# Mutating a minibinder against a head tail connector

The surface this binder covers on the head tail connector is mostly helical. It offers a patch of leucines and threonines, with a tyrosine, a phenylalanine, a histidine and a loop proline also within reach. The structures and binding effects described here are all computed, and none has been measured.

Target sequence: MLTLDRFKLYARIDHADEDELIESLIRAADTAVRDMTGKEPPSDSDELFDTAVLQLTAHWYENRTPVTDTSVTQVPFTVQTLLNHIALSGRYPEKEGLNGADQ

Starting minibinder, 66 residues: LKEFVQMILAIVRSEPDIDLDPLRQYLRRGAREFALASGKSEREARRAARLIDRAARRVRRILAAQ

Co-folded model of the target and the binder:
Amino acid sequence: MLTLDRFKLYARIDHADEDELIESLIRAADTAVRDMTGKEPPSDSDELFDTAVLQLTAHWYENRTPVTDTSVTQVPFTVQTLLNHIALSGRYPEKEGLNGADQ
Amino acid sequence: LKEFVQMILAIVRSEPDIDLDPLRQYLRRGAREFALASGKSEREARRAARLIDRAARRVRRILAAQ
Repeated sequence: MLTLDRFKLYARIDHADEDELIESLIRAADTAVRDMTGKEPPSDSDELFDTAVLQLTAHWYENRTPVTDTSVTQVPFTVQTLLNHIALSGRYPEKEGLNGADQ
Repeated sequence: LKEFVQMILAIVRSEPDIDLDPLRQYLRRGAREFALASGKSEREARRAARLIDRAARRVRRILAAQ
């Protein structure tokens, strides 16, 4: 799972003022990647999955205030590519929480 | 740039037998098409495709340094 410290190192954040916000964004991004792909990571530490969560968290962190631009709701090409790769990969167990739901 | 390098590395490391050149060609087309669909000019779309090429070259150098 993506850690707060790894995100802060990536974003070059050297303070703790936004730690609760960032942790909240990480949890939201982790859930979103699972929901969008329909997949679970094969282990607690999967580089491809954690990279997708990292980049989605960074996208939301950089755009956390303004929501008037419709392009803010669209994920960047890199995030979309990572999500597509995870969703189509046979190496990821499916998220089996959808009882009675058709595709 | 950094995001693209990170993306390509993550894909290559998750599939060790993947051929980087077909992956680069696929991503190059995807980046161009994504830019055009997002309302960017053709010049901007070509720039995005060249960024994929630059990122792929950096990934190749990283992998060759083993």

The binder's first helix makes most of the contacts. Its K2 and Q6 lie against target Y10, M7 against target T78, T81 and L82, A10 against target L48 and T51, and I11 against target H85. E15, in the following loop, hydrogen-bonds to that histidine, while A31 and F34 in the second helix meet target F77. Each variant is built on the best design so far, the parent, and compared with it.

## L23Y

The L23Y mutation boosts predicted affinity for the target. The leucine, in the binder's second helix, makes no consistent target contact, whereas tyrosine rests against target H85 and hydrogen-bonds to it. Binder I11 also picks up target L82. A ring tipped with a hydroxyl is a natural partner for histidine, which probably explains the gain. This variant becomes the parent.

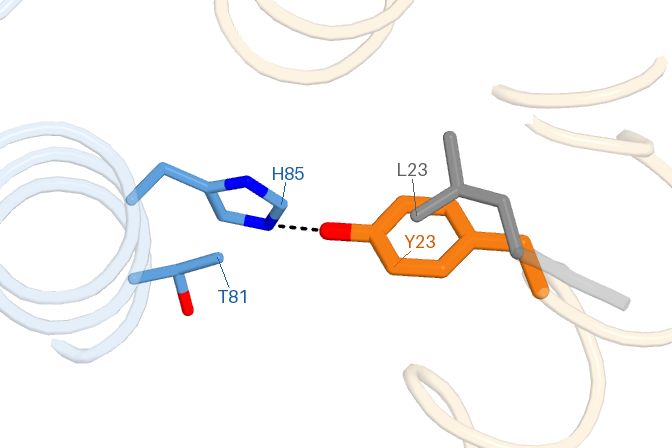
L23Y beside target T81 and H85, with the old side chain in gray, the new one in orange and target residues in blue. Here and below, any dashes link polar atoms that lie close in one sampled model; the text goes by what most predictions agree on, which may be fewer bonds.

## Y23L and F34Q

The Y23L/F34Q mutant is expected to bind far less avidly than the parent. It gives up the tyrosine on target H85 and the phenylalanine on target P76 and F77, and can no longer be placed reliably. Since the starting design engages the target with L23, F34Q is the likelier cause of so large a loss.

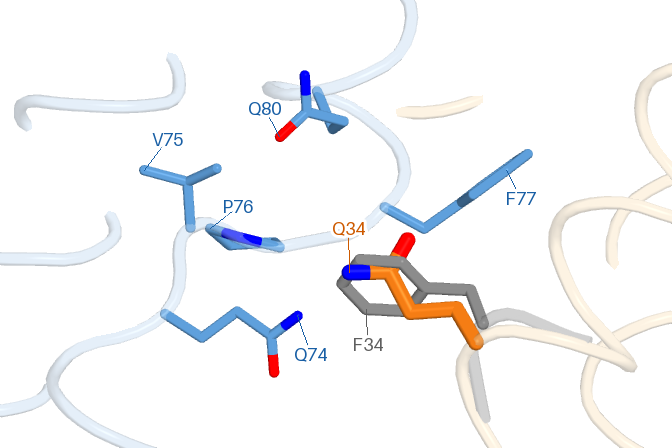
F34Q, superimposed on the parent's pose, with target Q74, V75, P76, F77 and Q80.

## L27G

Judged against the parent, L27G confers greatly diminished binding in the prediction. L27, in the binder's second helix, only grazes target F77 and T81, yet without it no convincing complex forms. Glycine both removes hydrophobic bulk and loosens a helix, so the leucine may matter mainly as support for the binding face.

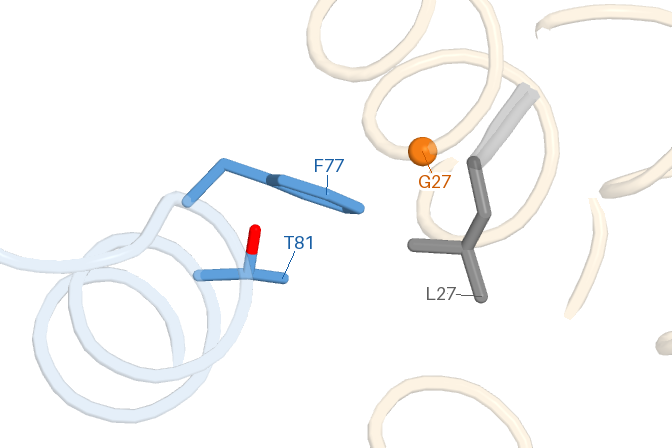
L27G near target F77 and T81.

## A10N

The A10N variant is one to drop, with much weaker modelled binding. The alanine, in the binder's first helix, sits against target L48 and T51, and the mutant has no dependable binding mode. Asparagine is presumably too large and too polar for a spot that a methyl group fills comfortably.

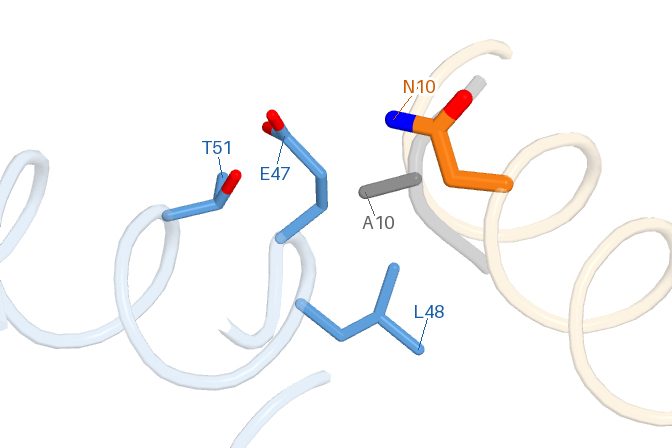
A10N facing target E47, L48 and T51.

## S14A and I18E

The S14A/I18E variant is predicted to bind much less avidly than the parent. S14, late in the binder's first helix, touches target L48 and makes a backbone hydrogen bond to target R91, while I18 in the binder's loop brushes target H85. The mutant's placement is uncertain. Losing the serine hydroxyl or putting a charge in place of isoleucine could each be responsible, and this pair cannot separate them.

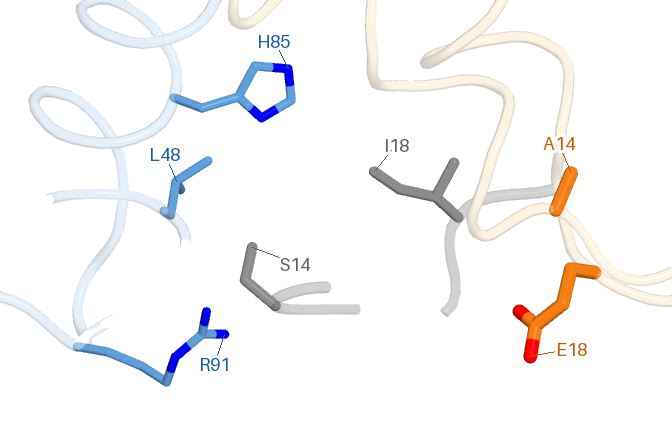
S14A and I18E, overlaid on the parent's pose, with target L48, H85 and R91.

## E3F and F34Q

Against the parent, E3F with F34Q is predicted to make a far poorer binder, with no settled position on the target. Binder E3, early in the first helix, hydrogen-bonds through its backbone to target Q55, something phenylalanine could in principle still do. F34Q again takes the ring off target P76 and F77. Suspicion falls there, although E3F may add its own cost.

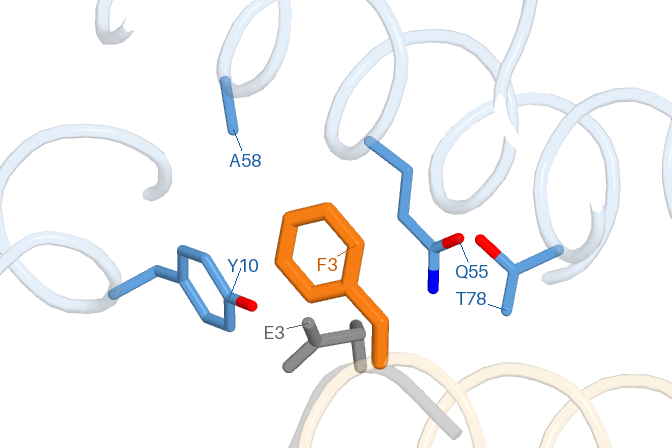
E3F among target Y10, Q55, A58 and T78.

## K2R

The K2R mutation leaves computed affinity essentially unchanged. At the start of the binder's first helix, either side chain lies on target Y10, hydrogen-bonds to its backbone and holds a positive charge close to target R12. Binder S14 gains a hydrogen bond to target R91 without evident benefit. The L23Y design remains the parent.

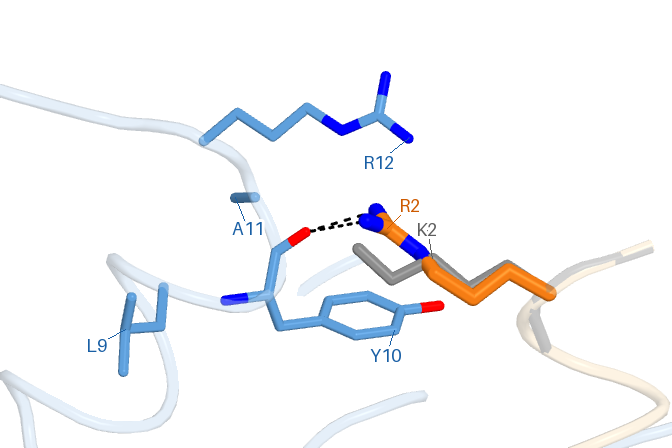
K2R alongside target L9, Y10, A11 and R12.

## F34M

The F34M mutant should, by prediction, bind less avidly than the parent. Methionine at this second-helix position keeps the contact with target F77 but loses target P76. Hydrophobicity alone seems insufficient: a flat, rigid ring can span the proline and the phenylalanine together, whereas the narrower chain covers less.

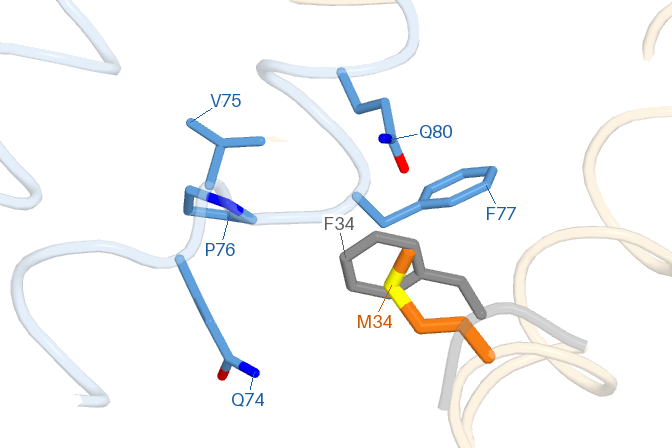
F34M with target Q74, V75, P76, F77 and Q80.

## A31V and F34G

Relative to the parent, A31V with F34G confers sharply reduced predicted binding. Both original residues meet target F77 from the binder's second helix, and F34 also covers target P76. The mutant finds no reliable seat. One mutation adds bulk while the other strips away a ring and may weaken the helix, so either could do the damage.

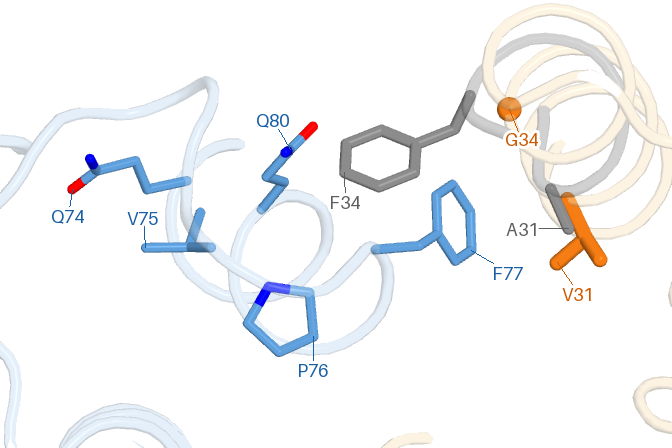
A31V and F34G with target Q74, V75, P76, F77 and Q80.

## A31V

The A31V variant is discarded, as its computed binding is far worse. Valine alone is enough to leave the complex undefined, even with binder F34 intact. The alanine probably lets the second helix approach target F77 closely, leaving no room for a branched side chain. Valine's lower helix propensity may also contribute.

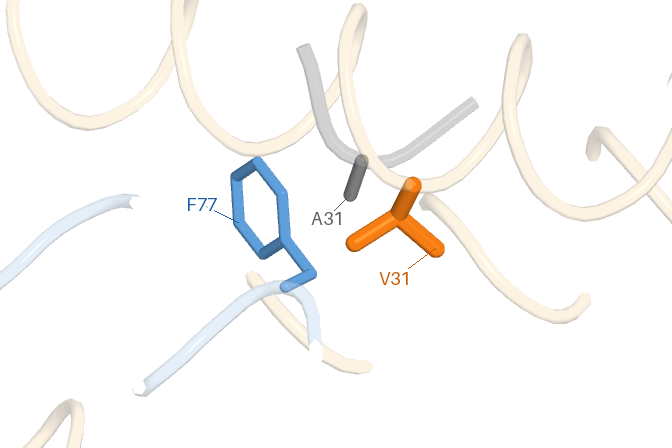
A31V, placed on the parent's pose, beside target F77.

## Q6Y

The Q6Y variant is expected to bind about as well as the parent. Glutamine at this position in the binder's first helix leans on target Y10, and tyrosine does the same without finding another partner. There appears to be room for a ring but no reward for one, so the parent keeps Q6.

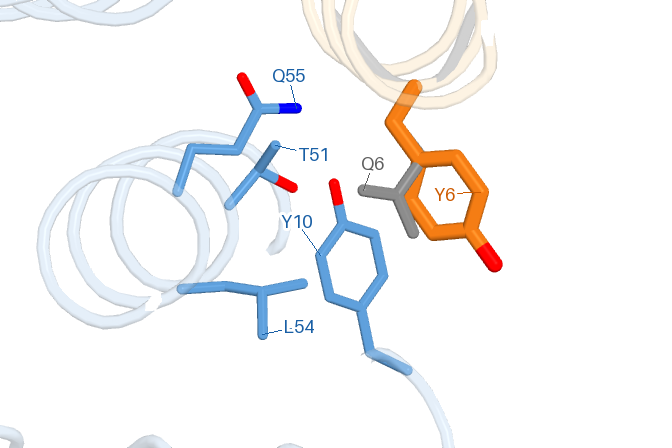
Q6Y near target Y10, T51, L54 and Q55.

## F34E

Against the parent, F34E is predicted to leave a poorer binder. Like methionine, glutamate stays on target F77 and lets go of target P76, and a carboxylate is an unlikely match for that nonpolar pair. Binder E3 gains packing against target Q55 and binder S14 a hydrogen bond to target R91, but these do not make up the difference.

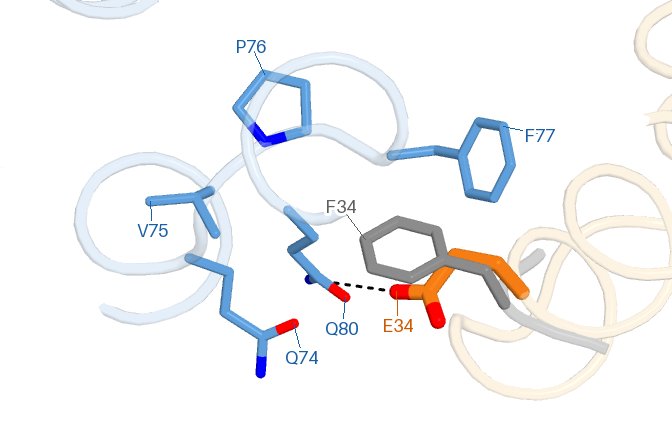
F34E with target Q74, V75, P76, F77 and Q80.

## K2R and F4P

Together, the K2R and F4P mutations raise predicted affinity. Binder R2 keeps the lysine's contacts with target Y10, while P4 only skims target T78, where F4 had rested. Binder E3 now lies against target Q55, and the salt bridge from binder R13 to target E47 is lost.

K2R alone is neutral in the same parent, which points to F4P, either by itself or in concert with the arginine. The contacts do not explain the gain. Proline is often tolerated in a helix's first turn and may help set its geometry here. Both mutations join L23Y in the new parent.

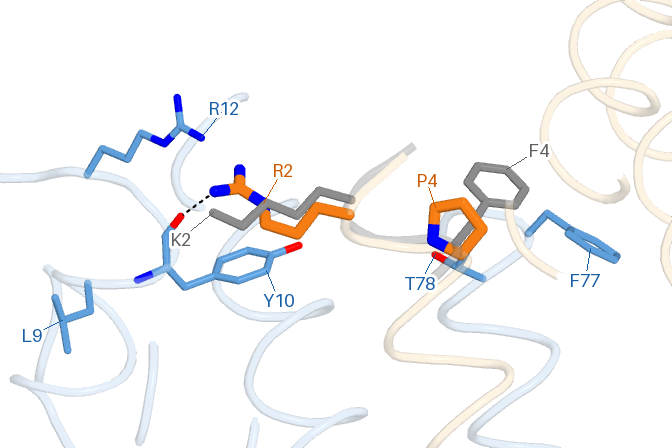
K2R and F4P with target L9, Y10, R12, F77 and T78.

## F34M on the parent carrying R2 and P4

The F34M mutant is expected to bind less avidly than this parent too. Binder F34 now contacts target Q74 as well as P76 and F77, and methionine retains only F77. The same result in two backgrounds strengthens the inference that the breadth of the ring matters.

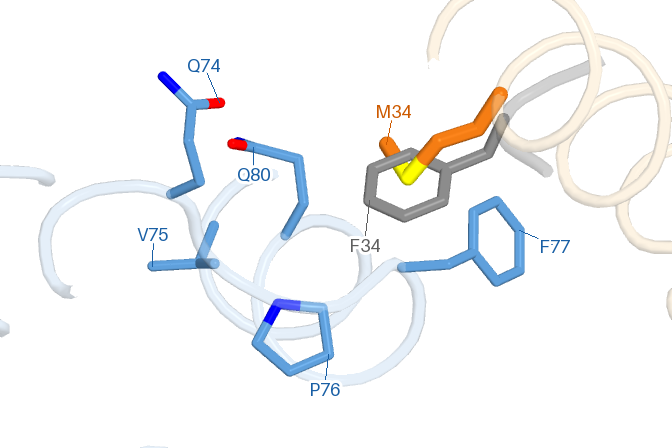
F34M beside target Q74, V75, P76, F77 and Q80.

## I18V

Judged against the parent, I18V confers much weaker computed binding. Isoleucine in the binder's loop makes only glancing contact with target H85, and valine, one carbon smaller, makes no lasting target contact. That hardly accounts for so large an effect. The isoleucine may instead brace the loop between the binder's helices.

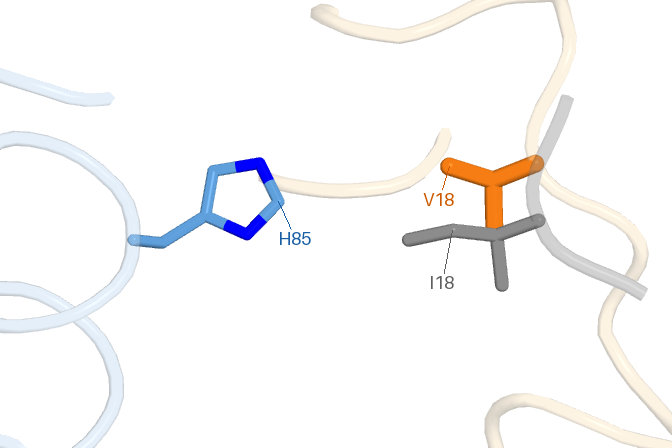
I18V near target H85.

## F34R

The F34R variant is another to drop, predicted to bind far worse. Arginine hydrogen-bonds to the backbone of target V75 and still lies on target F77, but the packing against target Q74 and P76 disappears. The new bond apparently cannot pay for the lost ring and for holding a charge against a largely nonpolar surface.

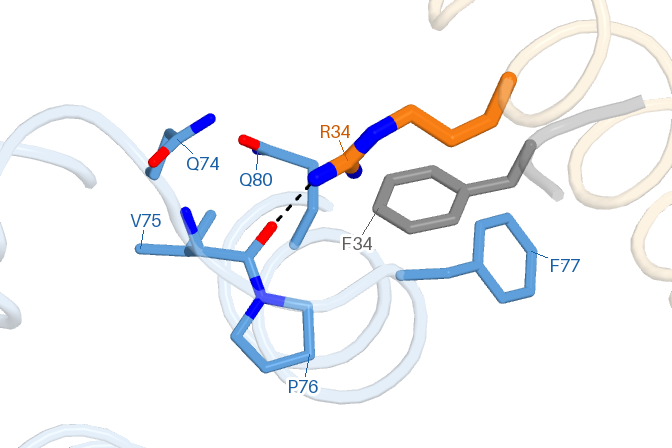
F34R with target Q74, V75, P76, F77 and Q80.

## I11Y and A31G

The I11Y/A31G variant is modelled as binding far less avidly than the parent, and its position on the target is unresolved. In the parent, I11 in the first helix fits against target L82 and H85, and A31 in the second against target F77. Tyrosine may crowd the first site, while glycine removes a contacting methyl and makes the helix more flexible. Neither can be blamed alone.

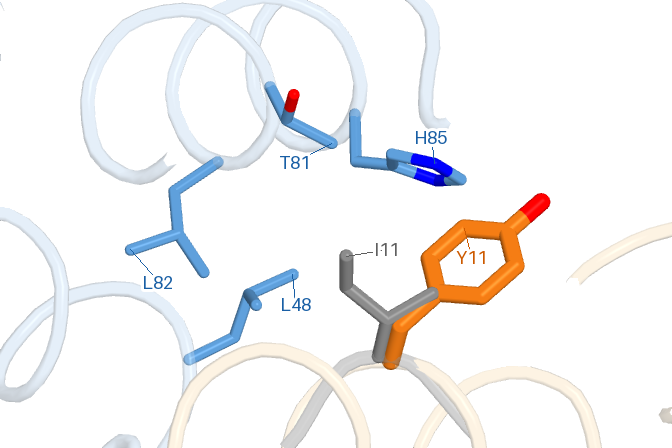
I11Y, superimposed on the parent's pose, with target L48, T81, L82 and H85.

## Q6V

Against the parent, Q6V is predicted to make a better binder. Glutamine in the binder's first helix lies against target Y10 and T51, whereas valine only lightly touches these and target Q55. Meanwhile, binder E3 gains a hydrogen bond to target T78 and no longer sits near the like charge of target E62. The benefit may therefore be indirect, with a compact side chain letting this end of the helix settle differently. Q6V is carried forward.

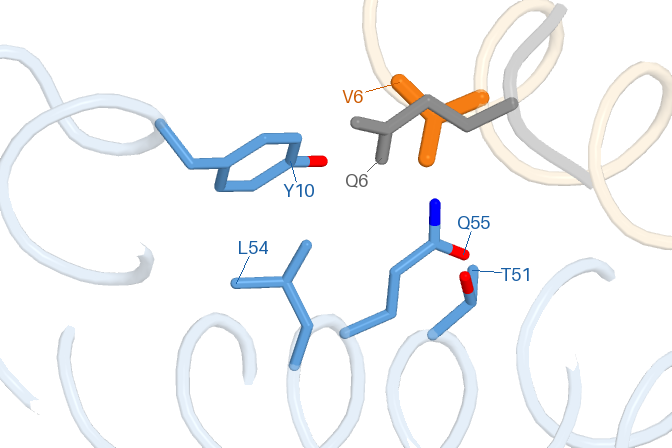
Q6V near target Y10, T51, L54 and Q55.

## The design with K2R, F4P, Q6V and L23Y

The best design of the series combines these four mutations. Its predicted binding is far better than that of the starting design, and its interface is modelled with confidence.

Final sequence: LREPVVMILAIVRSEPDIDLDPYRQYLRRGAREFALASGKSEREARRAARLIDRAARRVRRILAAQ

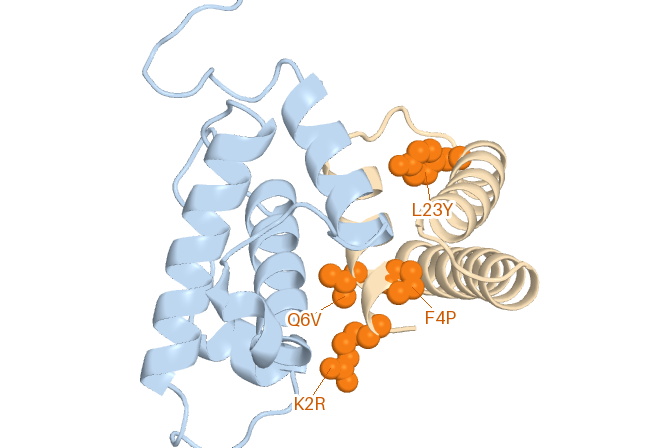
The whole final complex, with the target in pale blue, the binder in pale orange and side chains that differ from the start as orange spheres.

## What this target wants from a binder

The predictions favor a closely fitted nonpolar face. On the binder's first helix, that means M7 on target T78, T81 and L82, I11 on target L82 and H85, and a small A10 against target L48 and T51. Of these, only A10 is tested alone, and asparagine is poorly tolerated there. On the second helix, L27, A31 and F34 gather around target F77. The preference is for hydrophobic bulk at 27, alanine over valine at 31, and a ring at 34 that also covers target P76, which methionine, glutamate and arginine all fail to do.

Around target H85, the predictions favor tyrosine at binder position 23, which packs against the histidine and joins binder E15 in hydrogen-bonding to it. Binder I18 is worth keeping despite its slight contact. The start of the binder's first helix is more permissive: lysine or arginine serves at 2 against target Y10, proline at 4 is favored alongside R2, and valine is preferred to glutamine at 6.

The changes the predictions disfavor are enlarging the binder's alanines at 10 and 31, trimming its I18 or L27, and trading its F34 ring for a flexible or charged side chain, even one that adds a hydrogen bond.